The target is dihydrofolate reductase from Streptobacillus.

Target sequence: MIHIVVAVGENNEIGKDNKMLWHNSEELRFFRKLTLNHKIVMGKNTYLSIGRPLDLRENIVISTTLEENEDIYVLRNIDKILEKYVDSDEIIYVIGGENIYKQFLKYTEKIYLSKIDGKFPDADRYFPSINYDEYSTEVVNYNTFKLYIYTRRKDE

Starting binder: DEDAFLEEEAFFILAPAYGQAEPKNPDELLKAAIKLIRENPQHTKKQKKKLIKYAKKYAKQHWKVVTQ

The two are predicted to dock like this:
């Protein structure tokens, strides 16, 4: 099963030129708890913006230019992930950026979307639009953000 | 554990410090990160001290990766 996890500003912003524009400690704590001991999938620019592999998770980077090393696995496209995980009981988390989210969206069972207070007008990267009719929605209130959990409807 | 989270968080603070301040060198990156840590009400004094320690430890490494 393929899950997405994303933090967005009020206008669906996720970043600028592969740069992060905010920090929320409570949301990061949620992100770590959700993804810990799982496989995480990201684009090269998301990997570079974090600045290191995330510990206690298997880091998979989609890139045509990066080389594998002892800390990351590199795939040239998403095809092997789709083949192995779309119908698997094993959950993998897609953590960004915009192009990677767009590629995985139609295969995604569940989306964890954290809505952060604030508008970020300098952003040039956004989470793609979703068809809400395809998903059931659960809202969880945290102290500093709202979590929207979109689960794909199986009768579609 | 809490120390592992704070170490990870320091890297996630260096990222918006780079994106927001557009620093010209790793020293400017570190100063921007320390400002974000000090201004964040989500942390205790003790947590801020640890975050600053980790930011100091990793600022040059983060700079090298993001400017490749």

Every structure here is a model, and every effect on binding is computed rather than measured.

## Candidate 1

How does Ile13Leu/Gly19Trp/His62Thr alter the binder's interaction with the target?

Prediction: The interaction is diminished.

Leu13 keeps isoleucine's contact with target His23, while Thr62 gives up a faint touch near target Ile50. Trp19 reaches target Leu21, but binder Ala15 and Pro16 leave target Met20, and binder Gln20 loses its hydrogen bond. The bulky ring may push this end of the first helix away. The starting design remains the incumbent.

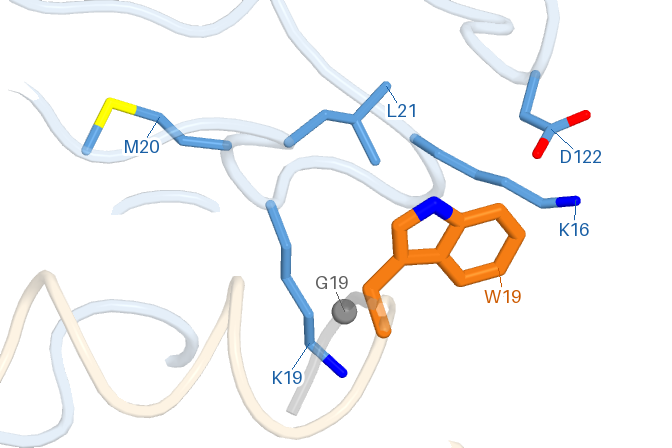
Gly19Trp near target Lys19, Met20 and Leu21, with the old side chain gray, the new one orange and target residues blue. In every panel, a dashed line is a polar contact in that particular model; only those that persist from model to model count as bonds in the text.

## Candidate 2

Is there any binding penalty from Glu8Lys?

Prediction: Yes, a large penalty.

Glu8, on the binder's first helix, forms salt bridges with target Arg32 and Arg57 and rests against target Leu54. With lysine, the binder cannot be placed reliably. A positive charge facing two arginines probably repels them, outweighing any attraction to nearby target Asp55. The incumbent stays.

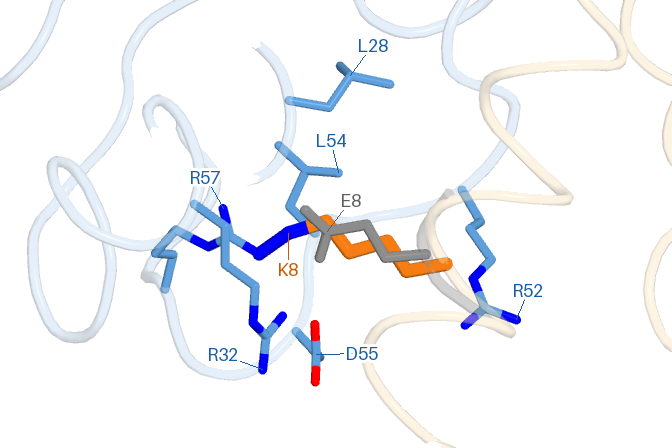
Glu8Lys with target Arg32, Leu54, Asp55 and Arg57.

## Candidate 3

Could Glu8Trp/Phe11Asp/Gln42Gly give the binder a tighter hold?

Prediction: No, a far looser hold.

No trustworthy bound arrangement emerges. Tryptophan cannot reproduce Glu8's salt bridges, aspartate removes the ring lying against target Arg52, and glycine strips the binder's loop of a side chain that hydrogen-bonds around target Asn24, Ser25 and Thr144. Any of these could matter, and all three are dropped.

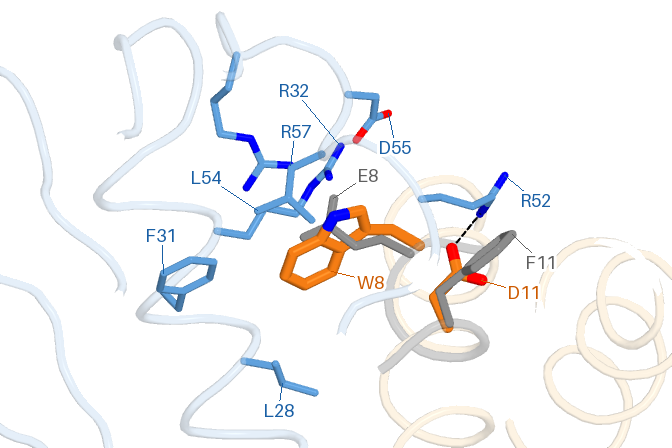
Glu8Trp/Phe11Asp with target Arg32, Arg52, Leu54 and Arg57.

## Candidate 4

Does the Glu2Leu/Ile13Phe variant lose affinity?

Prediction: Yes, affinity is lost.

Leu2 only grazes target Arg29, where glutamate made a salt bridge. Phe13 meets target His23 just as isoleucine did, while binder Glu9 slips off target Leu28. The missing charge pair is a plausible cause, though the ring may contribute. Neither change is kept.

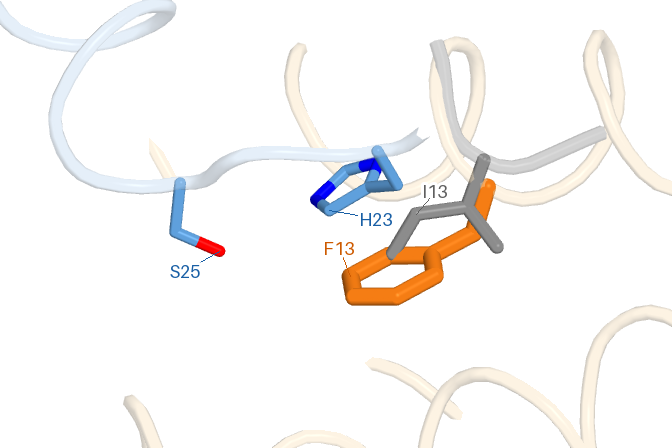
Ile13Phe beside target His23 and Ser25.

## Candidate 5

What does Phe12Lys/Gln47Leu do to the interaction?

Prediction: It loosens the interaction greatly.

Phe12, midway along the first helix, nestles among target Met20, Leu28, Ile50 and Leu54, whereas Gln47 merely brushes target Arg29. The variant's position on the target is uncertain. Putting a charge into that hydrophobic pocket is the likelier problem, and the incumbent stands.

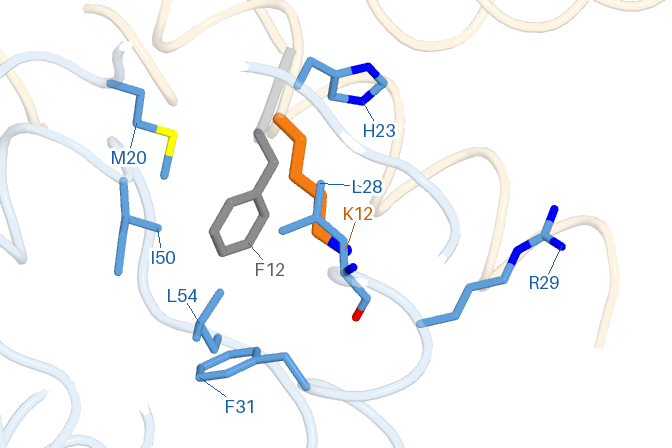
Phe12Lys among target Met20, Leu28, Ile50 and Leu54.

## Candidate 6

How does Gln20Met/Glu22Gln alter the interaction?

Prediction: It leaves the interaction essentially unaltered.

At the end of the first helix, methionine trades glutamine's hydrogen bond to the backbone of target Leu21 for nonpolar contact with the same residue, perhaps an even exchange. In the following loop, position 22 had little contact with target Lys19 to lose. The pair is not adopted.

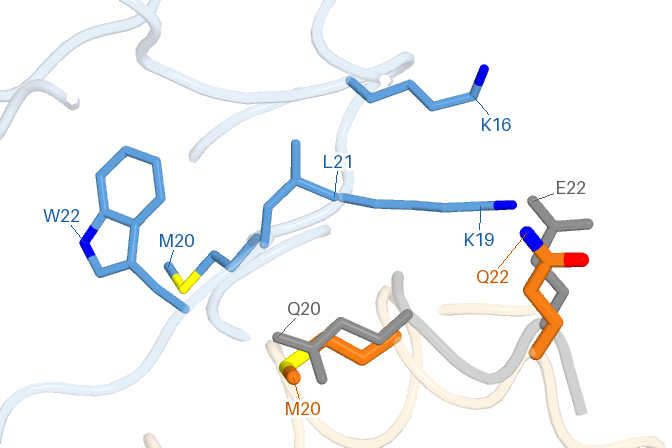
Gln20Met/Glu22Gln near target Lys19 and Leu21.

## Candidate 7

Does Gln61Lys carry a binding penalty?

Prediction: None; it brings a gain.

Gln61, on the third helix, skims target Gly51 and Arg52, and lysine makes no lasting contact. Its neighbor, binder His62, gains a hydrogen bond to the backbone of target Ser49. The benefit may therefore be indirect, through how the helix settles. This candidate becomes the incumbent.

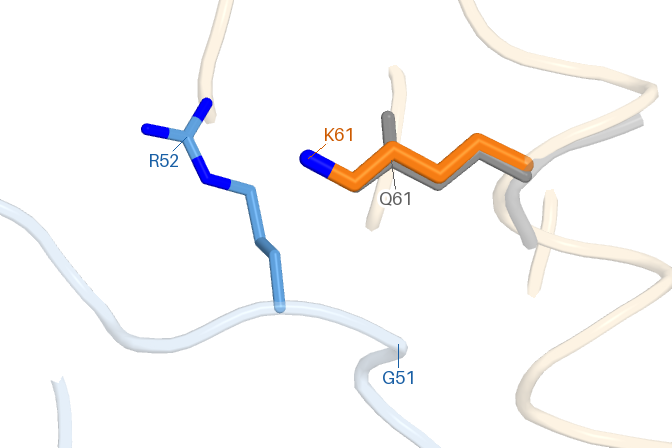
Gln61Lys near target Gly51 and Arg52.

## Candidate 8

Could Pro16Ala/Glu22Gly tighten the binder's hold?

Prediction: Yes, the hold is much tighter.

In the incumbent, Pro16 touches target Met20, Leu21 and Trp22, and Glu22 pairs with target Lys19. Alanine keeps only the Trp22 contact and glycine loses the salt bridge, but binder His62 and Val66 gain contacts with target Ile50 and Ser49, respectively. Proline lacks the backbone NH that a helix uses for hydrogen bonding, so removing it may let the binder seat better. Both changes are carried forward, with their separate effects unknown.

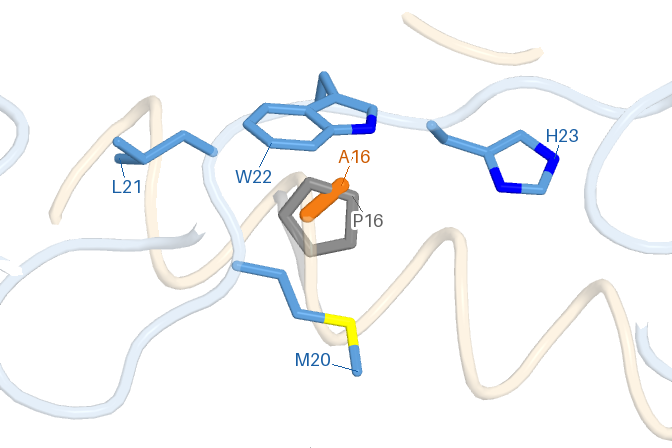
Pro16Ala beside target Met20, Leu21 and Trp22.

## Candidate 9

Does Ala15Val/Gln20Leu cost affinity?

Prediction: Yes, affinity falls.

Val15 extends beyond target Met20 to Ser49 and Ile50, but binder Glu8, Phe11 and His62 each lose a contact, suggesting crowding. Leu20 still touches target Leu21 but cannot hydrogen-bond to its backbone. Methionine gave up that bond without evident cost, which casts more suspicion on valine. The incumbent stays.

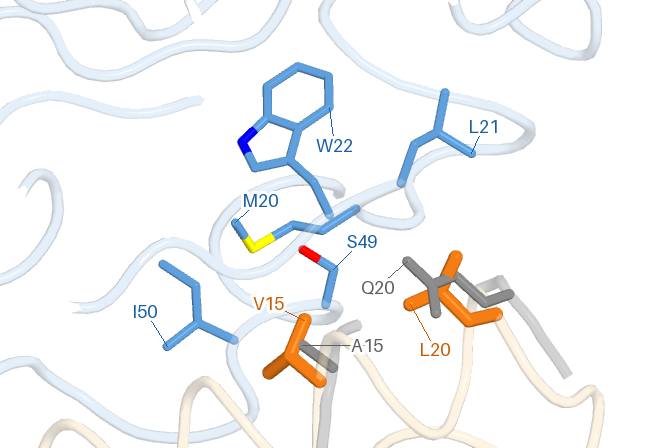
Ala15Val/Gln20Leu with target Met20, Leu21, Ser49 and Ile50.

## Candidate 10

What does Phe5Tyr/Val66Phe do to the interaction?

Prediction: It loosens the interaction.

Early in the first helix, Tyr5 retains phenylalanine's contacts with target Arg29 and Arg32 but loses Leu28. On the third helix, Phe66 meets target Gly51 where valine met Ser49, and binder Phe11 loses its own contact with that glycine. Either change could be shifting the fit, and neither is kept.

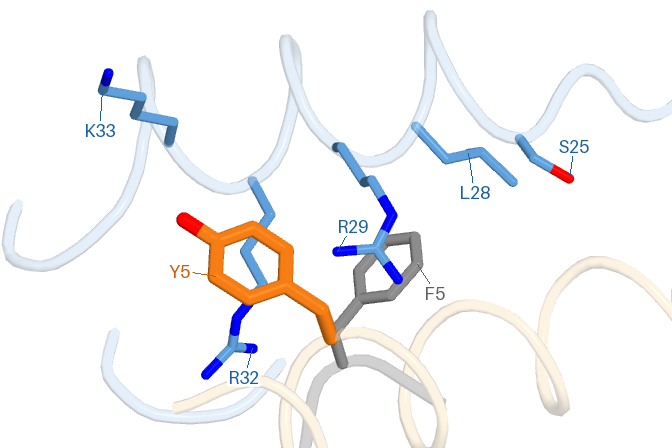
Phe5Tyr with target Leu28, Arg29 and Arg32.

## Candidate 11

How does His43Asn/Tyr54Phe/Thr67Gln alter the interaction?

Prediction: The interaction is enhanced.

In the binder's loop, Asn43 preserves histidine's hydrogen bond to target Ser25 with less bulk. Positions 54 and 67, on the third helix, have no persistent target contact before or after. Elsewhere, binder Glu7 gains a salt bridge with target Arg52, and binder Asn40 also bonds to Ser25. The contacts do not reveal which change helps; all three join the incumbent.

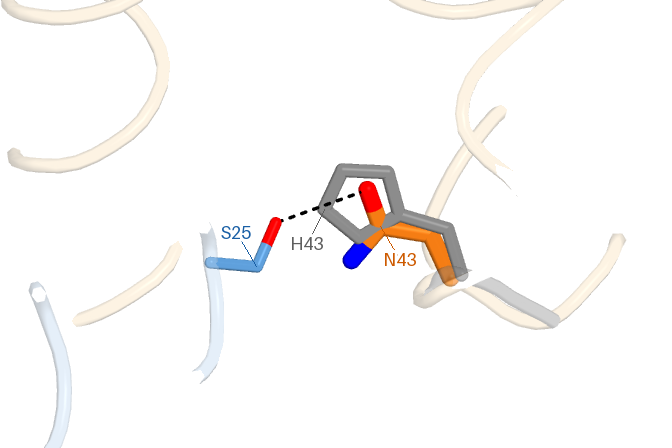
His43Asn beside target Ser25.

## Candidate 12

Is there a binding penalty from Phe12Glu/Tyr18Phe/Gln68Arg?

Prediction: Yes, a heavy one.

Glu12 hydrogen-bonds to target His23 but abandons target Ile50 and Leu54, two walls of phenylalanine's pocket. Phe18 keeps tyrosine's contact with target Lys19, while the terminal Arg68 loses glutamine's contact with target Leu48. Both charges at position 12 have now accompanied steep losses, suggesting that the pocket needs a hydrophobic occupant. The incumbent stands.

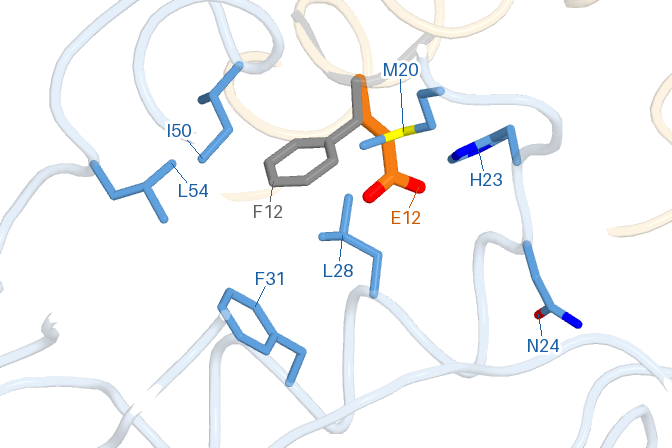
Phe12Glu among target Met20, His23, Leu28, Ile50 and Leu54.

## Candidate 13

Could Ile13His/Ala16Met/Asn43His give a tighter hold?

Prediction: No, a much looser one.

His13 adds a hydrogen bond to target His23, Met16 spreads from target Trp22 onto Met20 and Leu21, and His43 still bonds to target Ser25. Yet binder Glu9, Phe11 and Tyr18 each lose a contact. Extra bulk may prop the first helix off the surface, although undoing His43Asn could also hurt. None is retained.

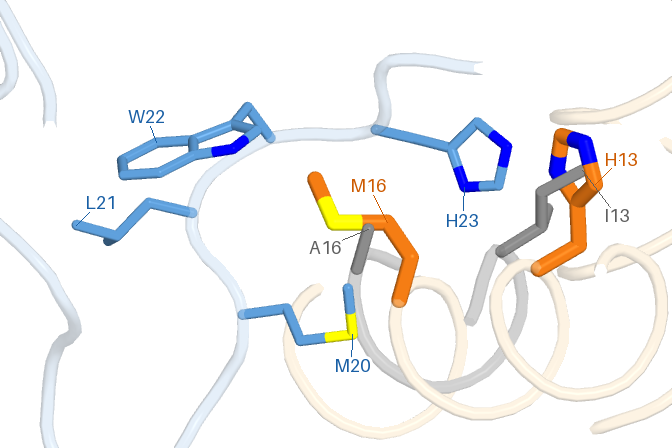
Ile13His/Ala16Met with target Met20, Leu21, Trp22 and His23.

## Candidate 14

Does Phe5Tyr on its own lose affinity?

Prediction: No, affinity is about the same.

The ring keeps target Leu28, Arg29 and Arg32, and tyrosine adds a hydrogen bond to the backbone of target Ser25, perhaps only repaying the cost of shedding water. This points toward Val66Phe as the trouble in candidate 10, though the incumbent has since changed. Phe5 stays.

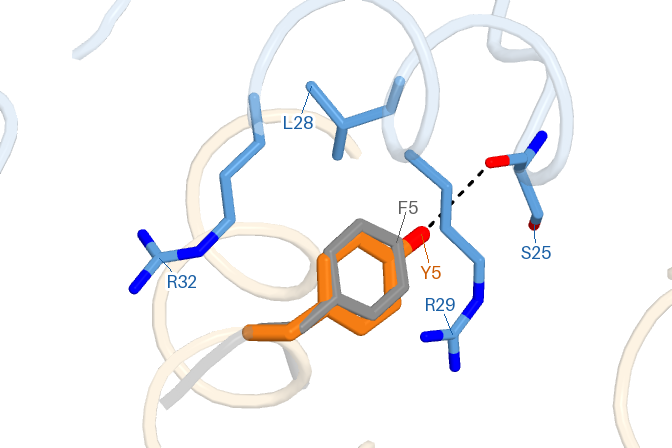
Phe5Tyr with target Ser25, Leu28, Arg29 and Arg32.

## Candidate 15

What does His62Phe do to the interaction?

Prediction: Nothing notable; the interaction holds.

Phenylalanine gives up histidine's hydrogen bond to the backbone of target Ser49 and lies against target Ile50 and Gly51 instead. Nonpolar contact apparently compensates, so the bond itself seems dispensable. The incumbent keeps His62.

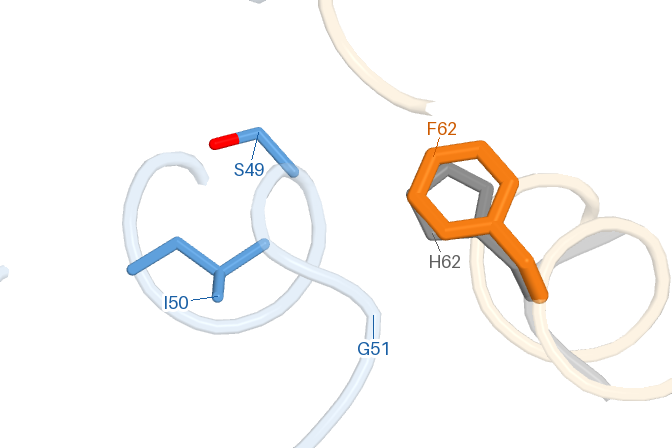
His62Phe beside target Ser49, Ile50 and Gly51.

## Candidate 16

How does Tyr18Phe alone alter the interaction?

Prediction: The interaction is practically unchanged.

Both rings rest against target Lys19, so the hydroxyl seems to contribute little. Candidate 12's loss therefore probably comes from its other changes, most plausibly Phe12Glu. Tyr18 stays.

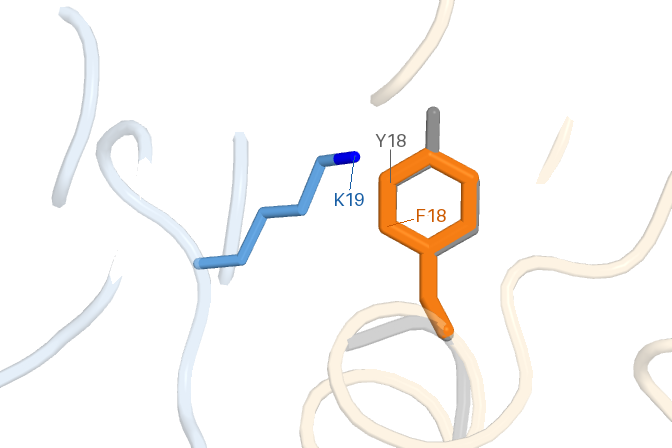
Tyr18Phe beside target Lys19.

## Candidate 17

Does Phe11Tyr/Ile13Phe/Ala16Leu bring a binding penalty?

Prediction: Yes, there is a penalty.

Tyr11 still touches target Gly51 and Arg52, and Phe13 still touches target His23. Leu16 covers target Met20 through His23, but binder Tyr18 and Gln20 lose packing, and binder Glu7 loses its salt bridge. This resembles candidate 13 and again suggests crowding, though position 16 never changes alone. The incumbent remains.

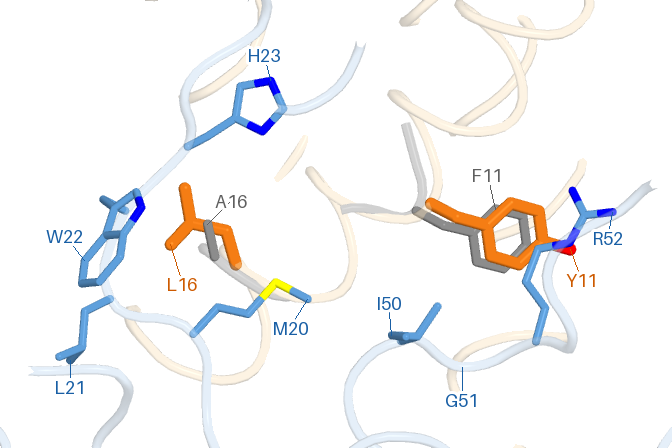
Phe11Tyr/Ala16Leu with target Met20, Leu21, Trp22, His23, Gly51 and Arg52.

## Candidate 18

Could Ala15Asn/Gln20Asn/Asn40Arg tighten the hold?

Prediction: No, the hold is far looser.

Asn15 brings a larger, polar group against target Met20 and reaches target Ser49. The shorter Asn20 keeps the backbone bond to target Leu21 but loses the packing. In the loop, Arg40 exchanges a bond to target Ser25 for bonds to target His23. Crowding at position 15 would fit the valine result, but the contacts single out no cause. All three are dropped.

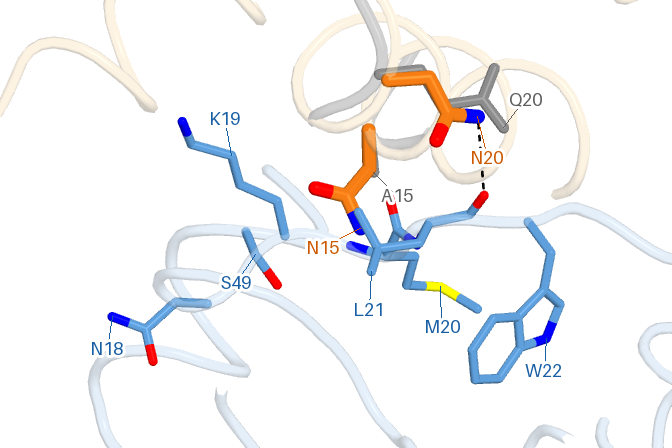
Ala15Asn/Gln20Asn with target Met20, Leu21 and Ser49.

## What this target wants

Candidate 11 is the best design overall, predicted to bind far better than the start, with a confidently modelled interface. It carries Pro16Ala/Glu22Gly/His43Asn/Tyr54Phe/Gln61Lys/Thr67Gln.

Final binder: DEDAFLEEEAFFILAAAYGQAGPKNPDELLKAAIKLIRENPQNTKKQKKKLIKFAKKYAKKHWKVVQQ

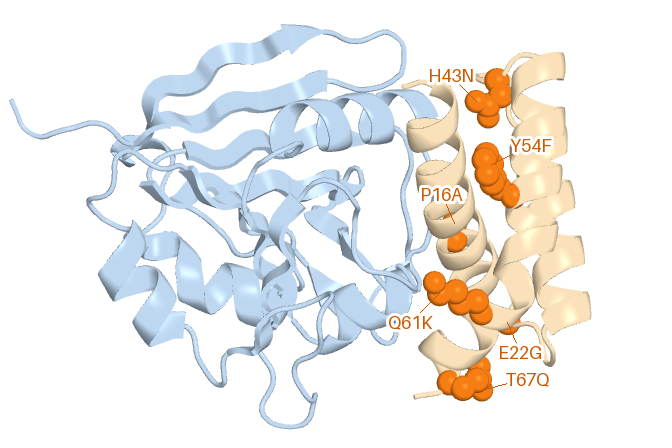
The final complex, with the target pale blue, the binder pale orange and side chains that differ from the start as orange spheres.

The predictions favor a first helix anchored by an acid at position 8, facing target Arg32 and Arg57, and a hydrophobic ring at position 12, among target Met20, Leu28, Ile50 and Leu54. Binder Glu2 and Glu7 pair with further target arginines, and Phe11 lies against target Arg52. Positions 5 and 18 accept either phenylalanine or tyrosine.

Around target Ser25, the favored design uses polar side chains: Glu9, which is never varied, and loop residues Asn40, Gln42 and Asn43. On the third helix, the predictions favor Lys61, accept histidine or phenylalanine at 62, and lean toward valine over a ring at 66.

They also favor alanine at binder positions 15 and 16 and isoleucine at 13, although that evidence comes from combined changes. What they discourage is a positive charge at 8, either charge at 12, and extra bulk against the target's Met20 to His23 loop, where added contacts repeatedly come with losses elsewhere.